# Nanobody design review: an Actinomycetes DNA-binding protein

The target is a DNA-binding protein from Actinomycetes.

Target sequence: MLPTREQLTEHLTRLVDIRLLDPVEILLDGDDTVDVLRTVVRNRAKTWVARLLDGDEQEATMAIVRLLSTLYPGDGPFQPAADWWATPLGRVVAWRVGHPSADSVSYTVAGAMLGITRQGVHDLVNRGKLARHPDGGVVPTSVRDRLVQLEGQPGVQPEEQSKAQPEGRSKAQLEGRSKHA

Starting nanobody, numbered sequentially along the chain: EVQLVESGGGLVQPGGSLRLSCAASGFTFLMFYMSWVRQAPGKGLEWVAVIAYDGSFTDYVDSVKGRFTISRDNAKKSLYLQMNSLRAEDTAVYYCARGPFGGYGGSYYKFDVRGQGTLVTVSS

Folding the sequences together gives this model.
């Protein structure tokens, strides 16, 4: 399930605190100038959230790569622990792009991305609902496509009222284009 | 089915210019640093240039600085190399190469996938 804007904002702010600002504050012996940066980050996180949840494909992808490369630095592929995919950021990344760097993911990782068991992934692959990668595992874009099917398309709010949709969608419809933190 | 398809190579006289293109498909292009690498006849691979996912950082091997410009168009999933003031020693097969996922780790000119290449011949 996608996070709310508030949930995602709080999560991103906390990630920046833990991964960047707290270490800087420690290195500066508790200097309180870092608190100014915490306030700036909290305000800017709302903009990041809007790009992640409401942006077009390119805007959201740019926000994702910038956030992940900054918060999870390294010179190898992006390989988070399976439980990362259950975090607000992990849910949004899977929904917007699937896996940001992998061409194939294990059934365990695909399960974490979808919020289901490895056996559930097996069942979906067998029914042709997820694509098996030739080198083993699951094609990450098929996981993203499954999430889009379940959660709705990015940047499109669930219709609350639809005069032009006689079926498939009720006239009084869902709210929230991508979910927010 | 990651694919990188280079084009734009050819025969050119010293001092001339060429513009190489690379069309990418099968992966999320914007997530990756991209590079040009080249292989002169009878030589090993040489890294030529790199560009960050957002274009904010570029770097070049010293021998081409000031003459070559790497660029990318993320909407078109395309990588480019503008080559000016070409010299005989620039003769090589040029490859488009996928670098690391968006990281800073100092290995940004490494790569895991390359295309089939496009031949550039600089000869009078």
């Amino acid at each position: 399930m996608l996070p709310t804007r508030e949930q995602l904002t709080e999560h991103l702010t906390r990630l920046v605190d833990i991964r960047l600002l707290d270490p800087v504050e420690i290195l500066l012996d508790g200097d309180d100038t870092v608190d100014v940066l915490r306030t700036v980050v909290r305000n800017r996180a709302k903009t990041w959230v809007a790009r992640l949840l409401d942006g077009d494909e390119q805007e959201a992808t740019m926000a994702i790569v910038r956030l992940l490369s900054t918060l999870y630095p390294g010179d190898g592929p992006f390989q988070p622990a399976a439980d990362w995919w259950a975090t607000p950021l992990g849910r949004v990344v899977a929904w917007r792009v699937g896996h940001p760097s992998a061409d194939s993911v294990s059934y365990t990782v695909a399960g974490a991305m979808l919020g289901i068991t490895r056996q559930g992934v097996h069942d979906l692959v067998n029914r042709g609902k997820l694509a098996r990668h030739p080198d083993g595992g699951v094609v990450p874009t098929s996981v993203r496509d499954r999430l889009v099917q379940l959660e709705g398309q990015p940047g499109v709010q669930p219709e609350e009222q639809s005069k032009a949709q006689p079926e498939g969608r009720s006239k009084a419809q869902l709210e929230g284009r991508s979910k927010h933190a | 089915e990651v694919q990188l398809v280079e084009s734009g190579g050819g025969l050119v006289q010293p001092g001339g210019s060429l513009r190489l293109s690379c069309a990418a498909s099968g992966f999320t292009f914007l997530m990756f640093y991209m590079s040009w690498v080249r292989q002169a006849p009878g030589k090993g691979l040489e890294w030529v240039a790199v560009i960050a996912y957002d274009g904010s950082f570029t770097d070049y091997v010293d021998s081409v600085k000031g003459r070559f410009t790497i660029s990318r168009d993320n909407a078109k999933k395309s990588l480019y190399l503008q080559m000016n003031s070409l010299r005989a020693e620039d003769t090589a097969v040029y490859y488009c190469a996928r670098g690391p996922f968006g990281g800073y780790g100092g290995s940004y000119y490494k790569f895991d996938v390359r295309g089939q290449g496009t031949l550039v011949t600089v000869s009078s």

All structures and mutation effects here come from computational prediction, and none is measured.

## 1. Glycine 99 to valine

Mutating glycine 99 to valine in CDR3 ranks worse than the starting design. The glycine has no consistent target contact, and the mutant cannot be placed reliably. Contacts do not explain this, though a branched side chain may distort the loop's base.

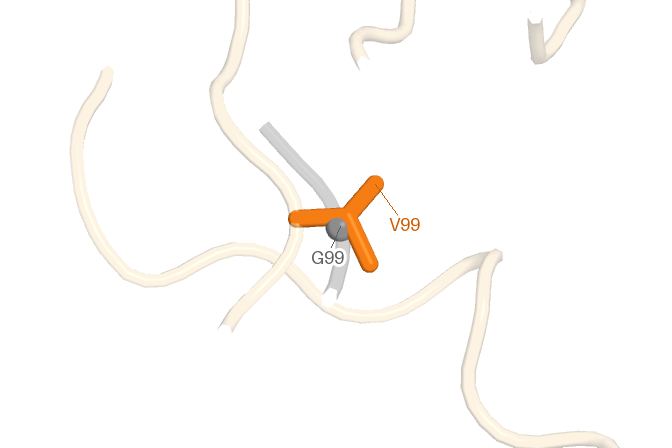
Glycine 99 to valine, with the old residue in gray, the new in orange, and no target residue (blue in close-ups) near enough to draw. These views use one predicted model apiece and draw its polar contacts as dashes; some don't hold up in repeat predictions, and the text doesn't count them.

## 2. Tyrosine 53 to isoleucine

The modelled interface deteriorates on changing tyrosine 53 to isoleucine. This CDR2 tyrosine lies against the target's helical Met62, Val65 and Arg66. Isoleucine leaves the docking uncertain, perhaps because it cannot cover that surface as a flat ring does.

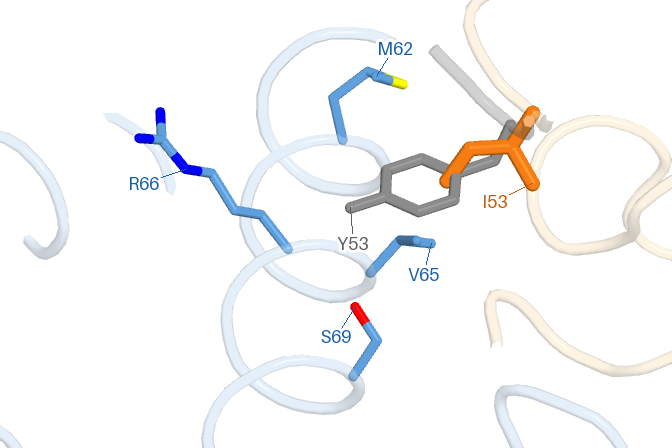
Tyrosine 53 to isoleucine, beside target Met62, Val65, Arg66 and Ser69.

## 3. Methionine 31 to leucine

Changing methionine 31 to leucine in CDR1 is predicted to be deleterious. Methionine nestles among target Thr61, Ile64, Val65, Val97 and Pro100, whereas the mutant has no dependable placement. Leucine is also hydrophobic, so this patch probably needs methionine's flexible, unbranched shape.

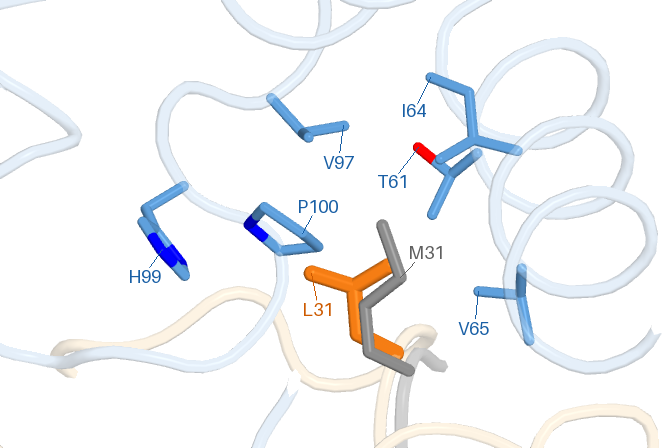
Methionine 31 to leucine, among target Thr61, Ile64, Val65, Val97 and Pro100.

## 4. Aspartate 54 to tyrosine

The candidate taking aspartate 54 to tyrosine ranks far worse. The CDR2 aspartate forms a salt bridge with target Arg66 and touches Met62. Tyrosine removes the charge and adds bulk, either of which could explain why no trustworthy complex emerges.

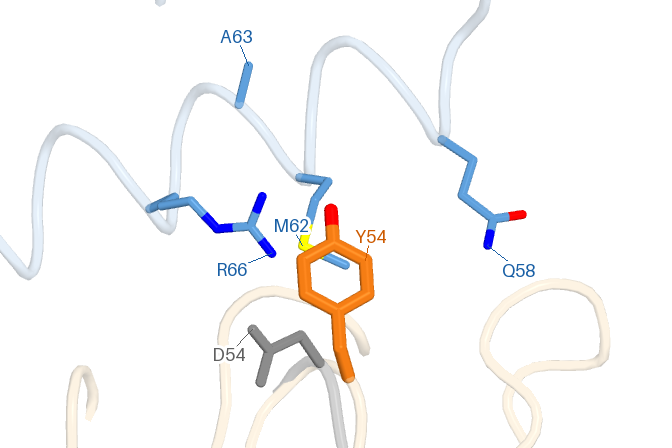
Aspartate 54 to tyrosine, overlaid on the earlier design's pose near target Met62 and Arg66.

## 5. Phenylalanine 101 to histidine

Mutating phenylalanine 101 to histidine comes out behind in the prediction. This CDR3 ring sits among target Val65, Leu68, Phe78, Pro100 and Ser101. The mutant's position is unresolved, suggesting that a smaller, more polar ring suits this largely nonpolar site poorly.

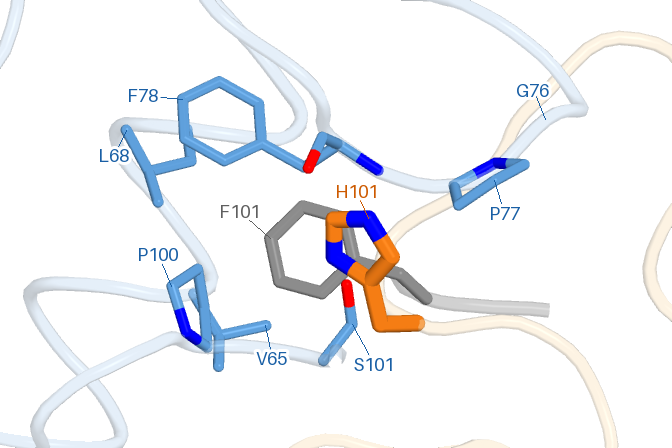
Phenylalanine 101 to histidine, with target Val65, Leu68, Phe78, Pro100 and Ser101.

## 6. Methionine 31 to tryptophan

With the mutation of methionine 31 to tryptophan, the nanobody is predicted to bind more weakly. Methionine's fit against target Ile64, Val65, Val97 and their neighbours gives way to an uncertain docking. The rigid indole may be too large, which, alongside leucine's result, points to a shape-selective site.

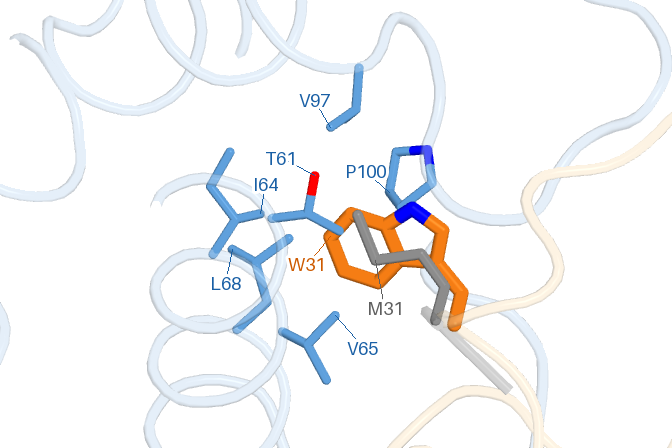
Methionine 31 to tryptophan, with target Ile64, Val65, Leu68, Val97 and Pro100.

## 7. Phenylalanine 101 to arginine

Changing phenylalanine 101 to arginine ranks worse. No reliable arrangement replaces the ring's contacts around target Leu68 and Phe78. Burying a charge there is probably costly, consistent with the hydrophobic preference that histidine suggests.

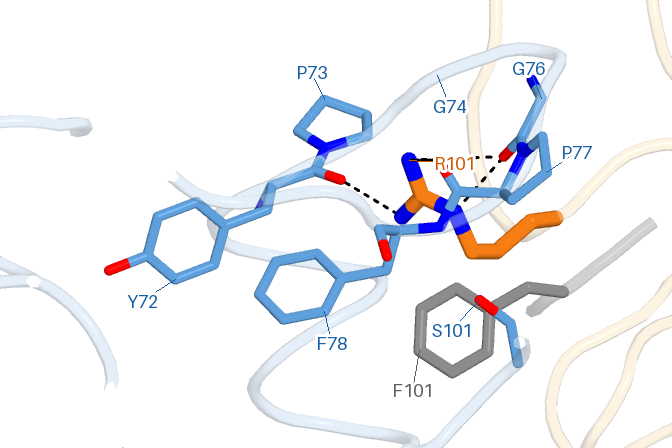
Phenylalanine 101 to arginine, near target Tyr72, Pro77, Phe78 and Ser101.

## 8. Glycine 102 to isoleucine

The mutation of glycine 102 to isoleucine is predicted to be deleterious. This CDR3 glycine only grazes target Val65 and Ser69, and the mutant complex is poorly defined. There may be little room beside the helix, or the loop may need glycine's backbone freedom.

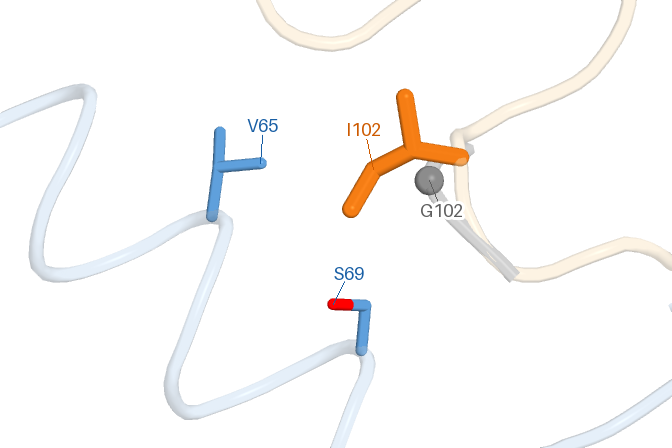
Glycine 102 to isoleucine, beside target Val65 and Ser69.

## 9. Leucine 30 to glutamine

On mutating leucine 30 to glutamine, the modelled interface deteriorates. The CDR1 leucine rests against target Gln58, Thr61 and Met62, while glutamine's contacts cannot be assigned with confidence. A polar amide plausibly covers this helical surface less well.

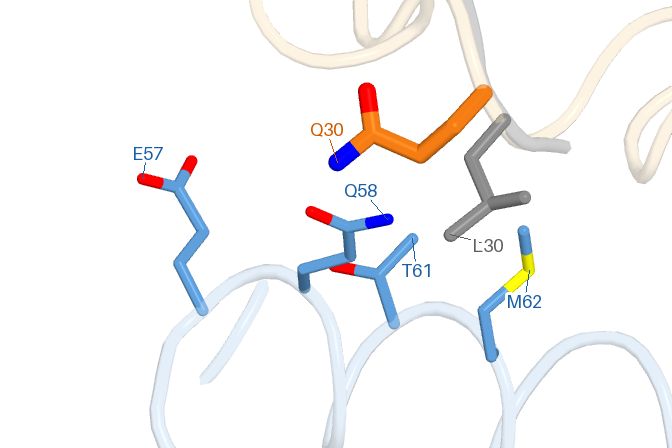
Leucine 30 to glutamine, with target Glu57, Gln58, Thr61 and Met62.

## 10. Phenylalanine 27 to arginine

Taking phenylalanine 27 to arginine comes out behind in the prediction. The ring makes only marginal contact with target Asp103, and arginine yields no settled complex despite its complementary charge. Phenylalanine here commonly supports the CDR1 fold, so the cost may be internal to the nanobody.

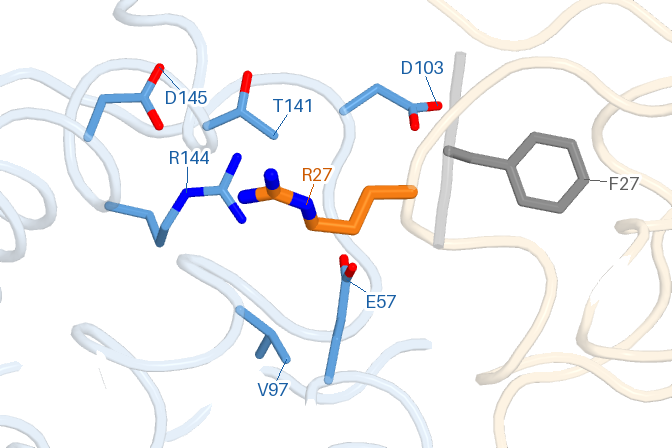
Phenylalanine 27 to arginine, overlaid on the earlier design's pose near target Val97, Asp103 and Arg144.

## 11. Serine 107 to histidine

Changing serine 107 to histidine in CDR3 is predicted to be neutral. A hydrogen bond to target Asp75 becomes a packing contact, and binder Tyr53 loses touch with target Arg66. That hydrogen bond therefore appears replaceable. The starting sequence remains the working design.

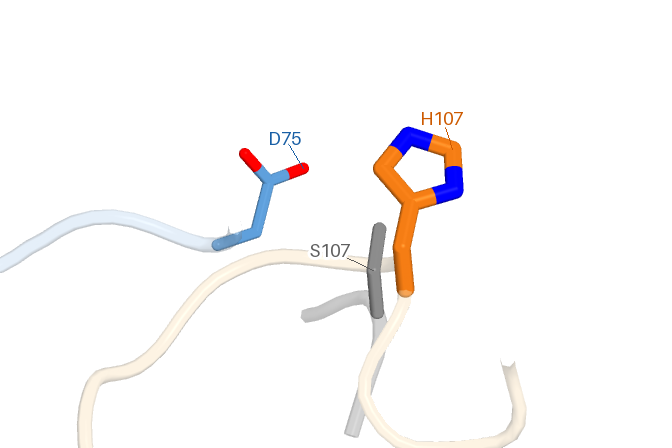
Serine 107 to histidine, beside target Asp75.

## 12. Aspartate 54 to glutamate

The candidate changing aspartate 54 to glutamate ranks worse. Although the charge is retained, the model is too uncertain to show the salt bridge to target Arg66 or the contact with Met62. Taken with tyrosine's result, this suggests that the site needs aspartate's short reach.

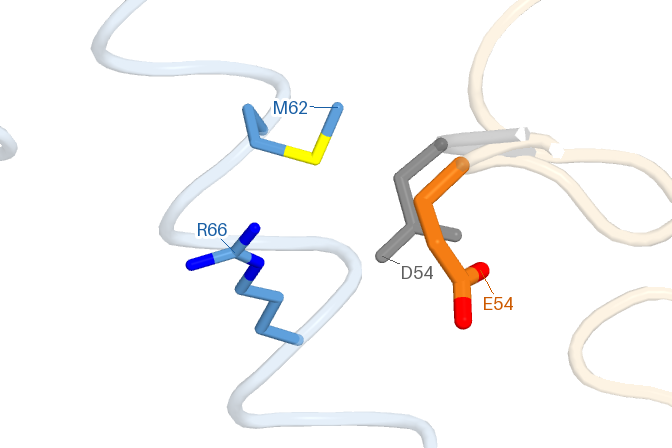
Aspartate 54 to glutamate, with target Met62 and Arg66.

## 13. Tyrosine 108 to arginine

Mutating tyrosine 108 to arginine ranks far better, and this candidate becomes the working design. Neither residue at this CDR3 position touches the target consistently, so contacts leave the large gain unexplained. Altered loop conformation or longer-range attraction to acidic target residues are possibilities only.

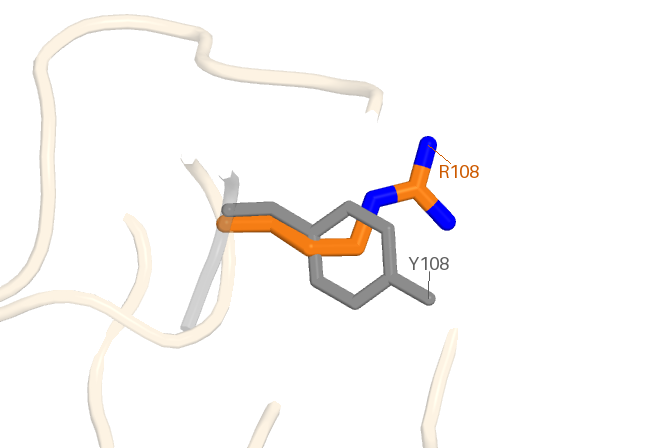
Tyrosine 108 to arginine, with no target residue near enough to draw.

## 14. Threonine 28 to isoleucine

With the mutation of threonine 28 to isoleucine, the modelled interface improves, and the change joins Arg108 in the working design. Threonine only brushes target Thr61, whereas isoleucine settles against Val97. The larger nonpolar side chain probably extends the hydrophobic patch around binder Met31.

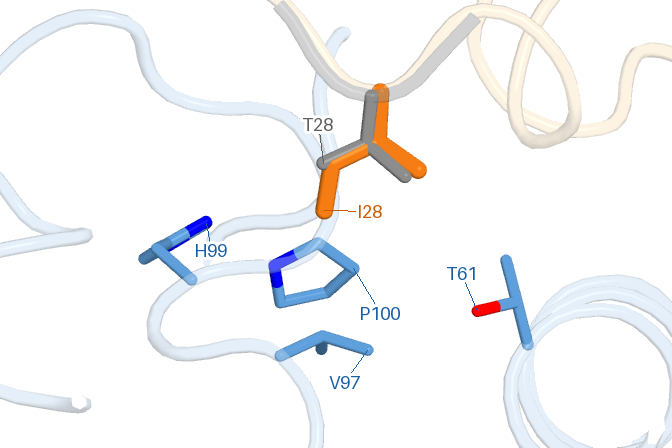
Threonine 28 to isoleucine, near target Thr61, Val97, His99 and Pro100.

## 15. Serine 107 to glycine

Taking serine 107 to glycine ranks about level with the working design and is not kept. Serine now lies against target Asp75, which glycine scarcely reaches. Since both histidine and glycine are tolerated, this side chain seems to contribute little.

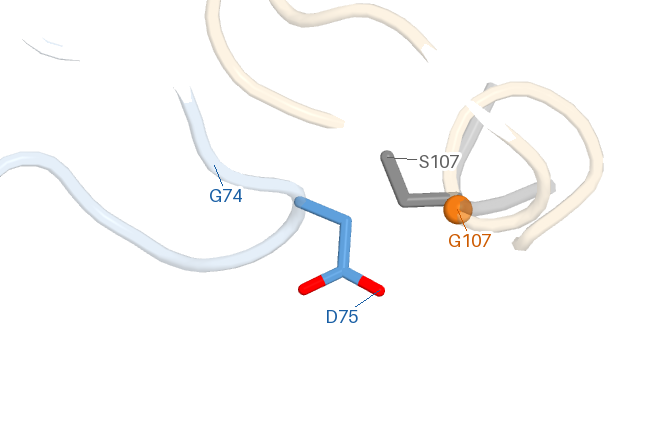
Serine 107 to glycine, beside target Gly74 and Asp75.

## 16. Tyrosine 53 to phenylalanine

Changing tyrosine 53 to phenylalanine is predicted to be neutral, so tyrosine stays. Phenylalanine preserves the contacts with target Met62, Val65 and Arg66, although binder Phe101 loses its contact with target Val65. Set against isoleucine's result, this implies that the ring matters and the hydroxyl is dispensable.

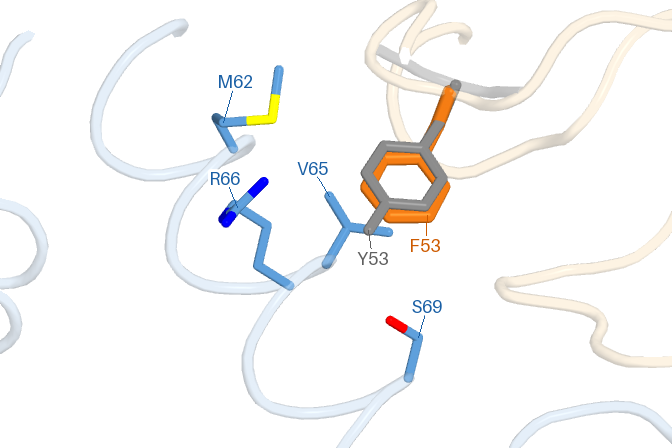
Tyrosine 53 to phenylalanine, with target Met62, Val65, Arg66 and Ser69.

## 17. Alanine 52 to methionine

The candidate mutating alanine 52 to methionine is predicted to bind more tightly and becomes the working design. Neither residue at this CDR2 position has a persistent target contact, but the interface shifts elsewhere. Binder Ile28 reaches target Pro100, while binder Met31 loses target Thr61. New hydrogen bonds link the backbone of binder Gly106 to target Asp75, and binder Ser107 to that aspartate's backbone. Methionine may act indirectly, by adjusting how the binding loops sit together.

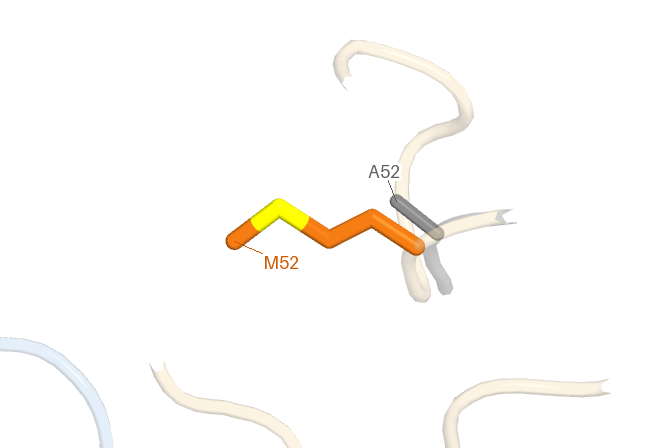
Alanine 52 to methionine, with no target residue close enough to show.

## 18. Isoleucine 28 to glutamine

Mutating isoleucine 28 to glutamine comes out behind in the prediction, so isoleucine stays. Packing against target Val97 and Pro100 is exchanged for a hydrogen bond to the Val97 backbone, and binder Met31 regains target Thr61. These additions apparently do not repay the lost nonpolar contact.

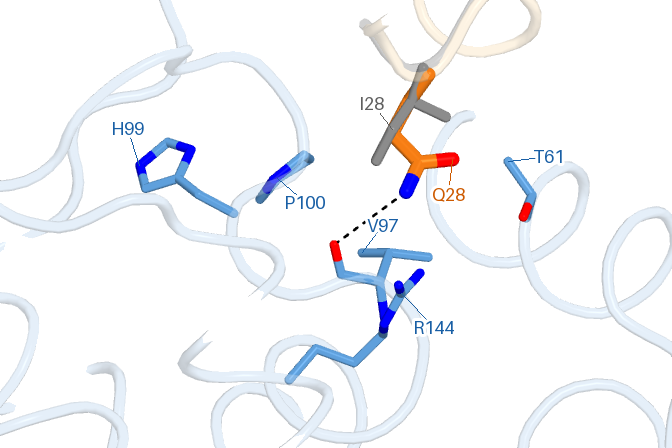
Isoleucine 28 to glutamine, near target Thr61, Val97, His99 and Pro100.

## The final design

The best design overall carries threonine 28 to isoleucine, alanine 52 to methionine and tyrosine 108 to arginine. It ranks far better than the start, and its interface is predicted with confidence.

Final sequence: EVQLVESGGGLVQPGGSLRLSCAASGFIFLMFYMSWVRQAPGKGLEWVAVIMYDGSFTDYVDSVKGRFTISRDNAKKSLYLQMNSLRAEDTAVYYCARGPFGGYGGSRYKFDVRGQGTLVTVSS

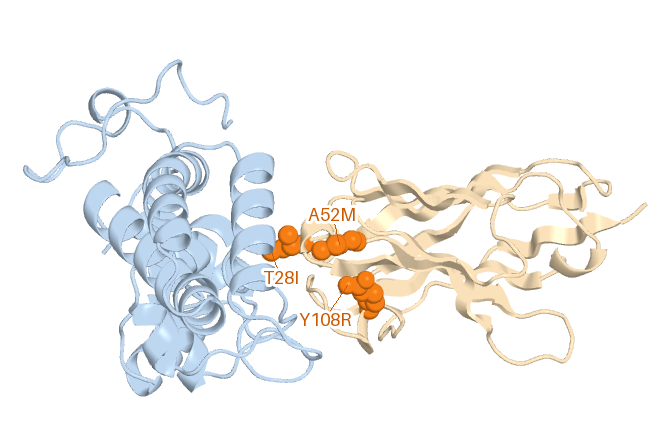
The final complex, with the target pale blue, the binder pale orange and the mutated side chains as orange spheres.

## What this target wants from a binder

The predictions favor closely fitted nonpolar side chains along the target helix from Thr61 to Ser69 and over nearby Phe78, Val97 and Pro100. On the binder, that means isoleucine at 28, leucine at 30, methionine at 31, tyrosine or phenylalanine at 53, and phenylalanine at 101.

Around this core, the models favor a short acidic residue at binder position 54, paired with target Arg66. Binder Arg98 forms a salt bridge with target Asp103 and binder Phe32 touches target Ser101, though neither is tested by mutation. Binder positions 106 and 107 meet target Asp75, with latitude in the side chain at 107. The binder's Arg108 and Met52 are predicted to help without steady target contact, so positions outside the contact surface deserve attention too.

The predictions disfavor polar replacements at binder positions 28, 30 and 101, reshaping Met31, losing the ring at 27 or 53, enlarging Asp54, and putting branched side chains in place of Gly99 or Gly102.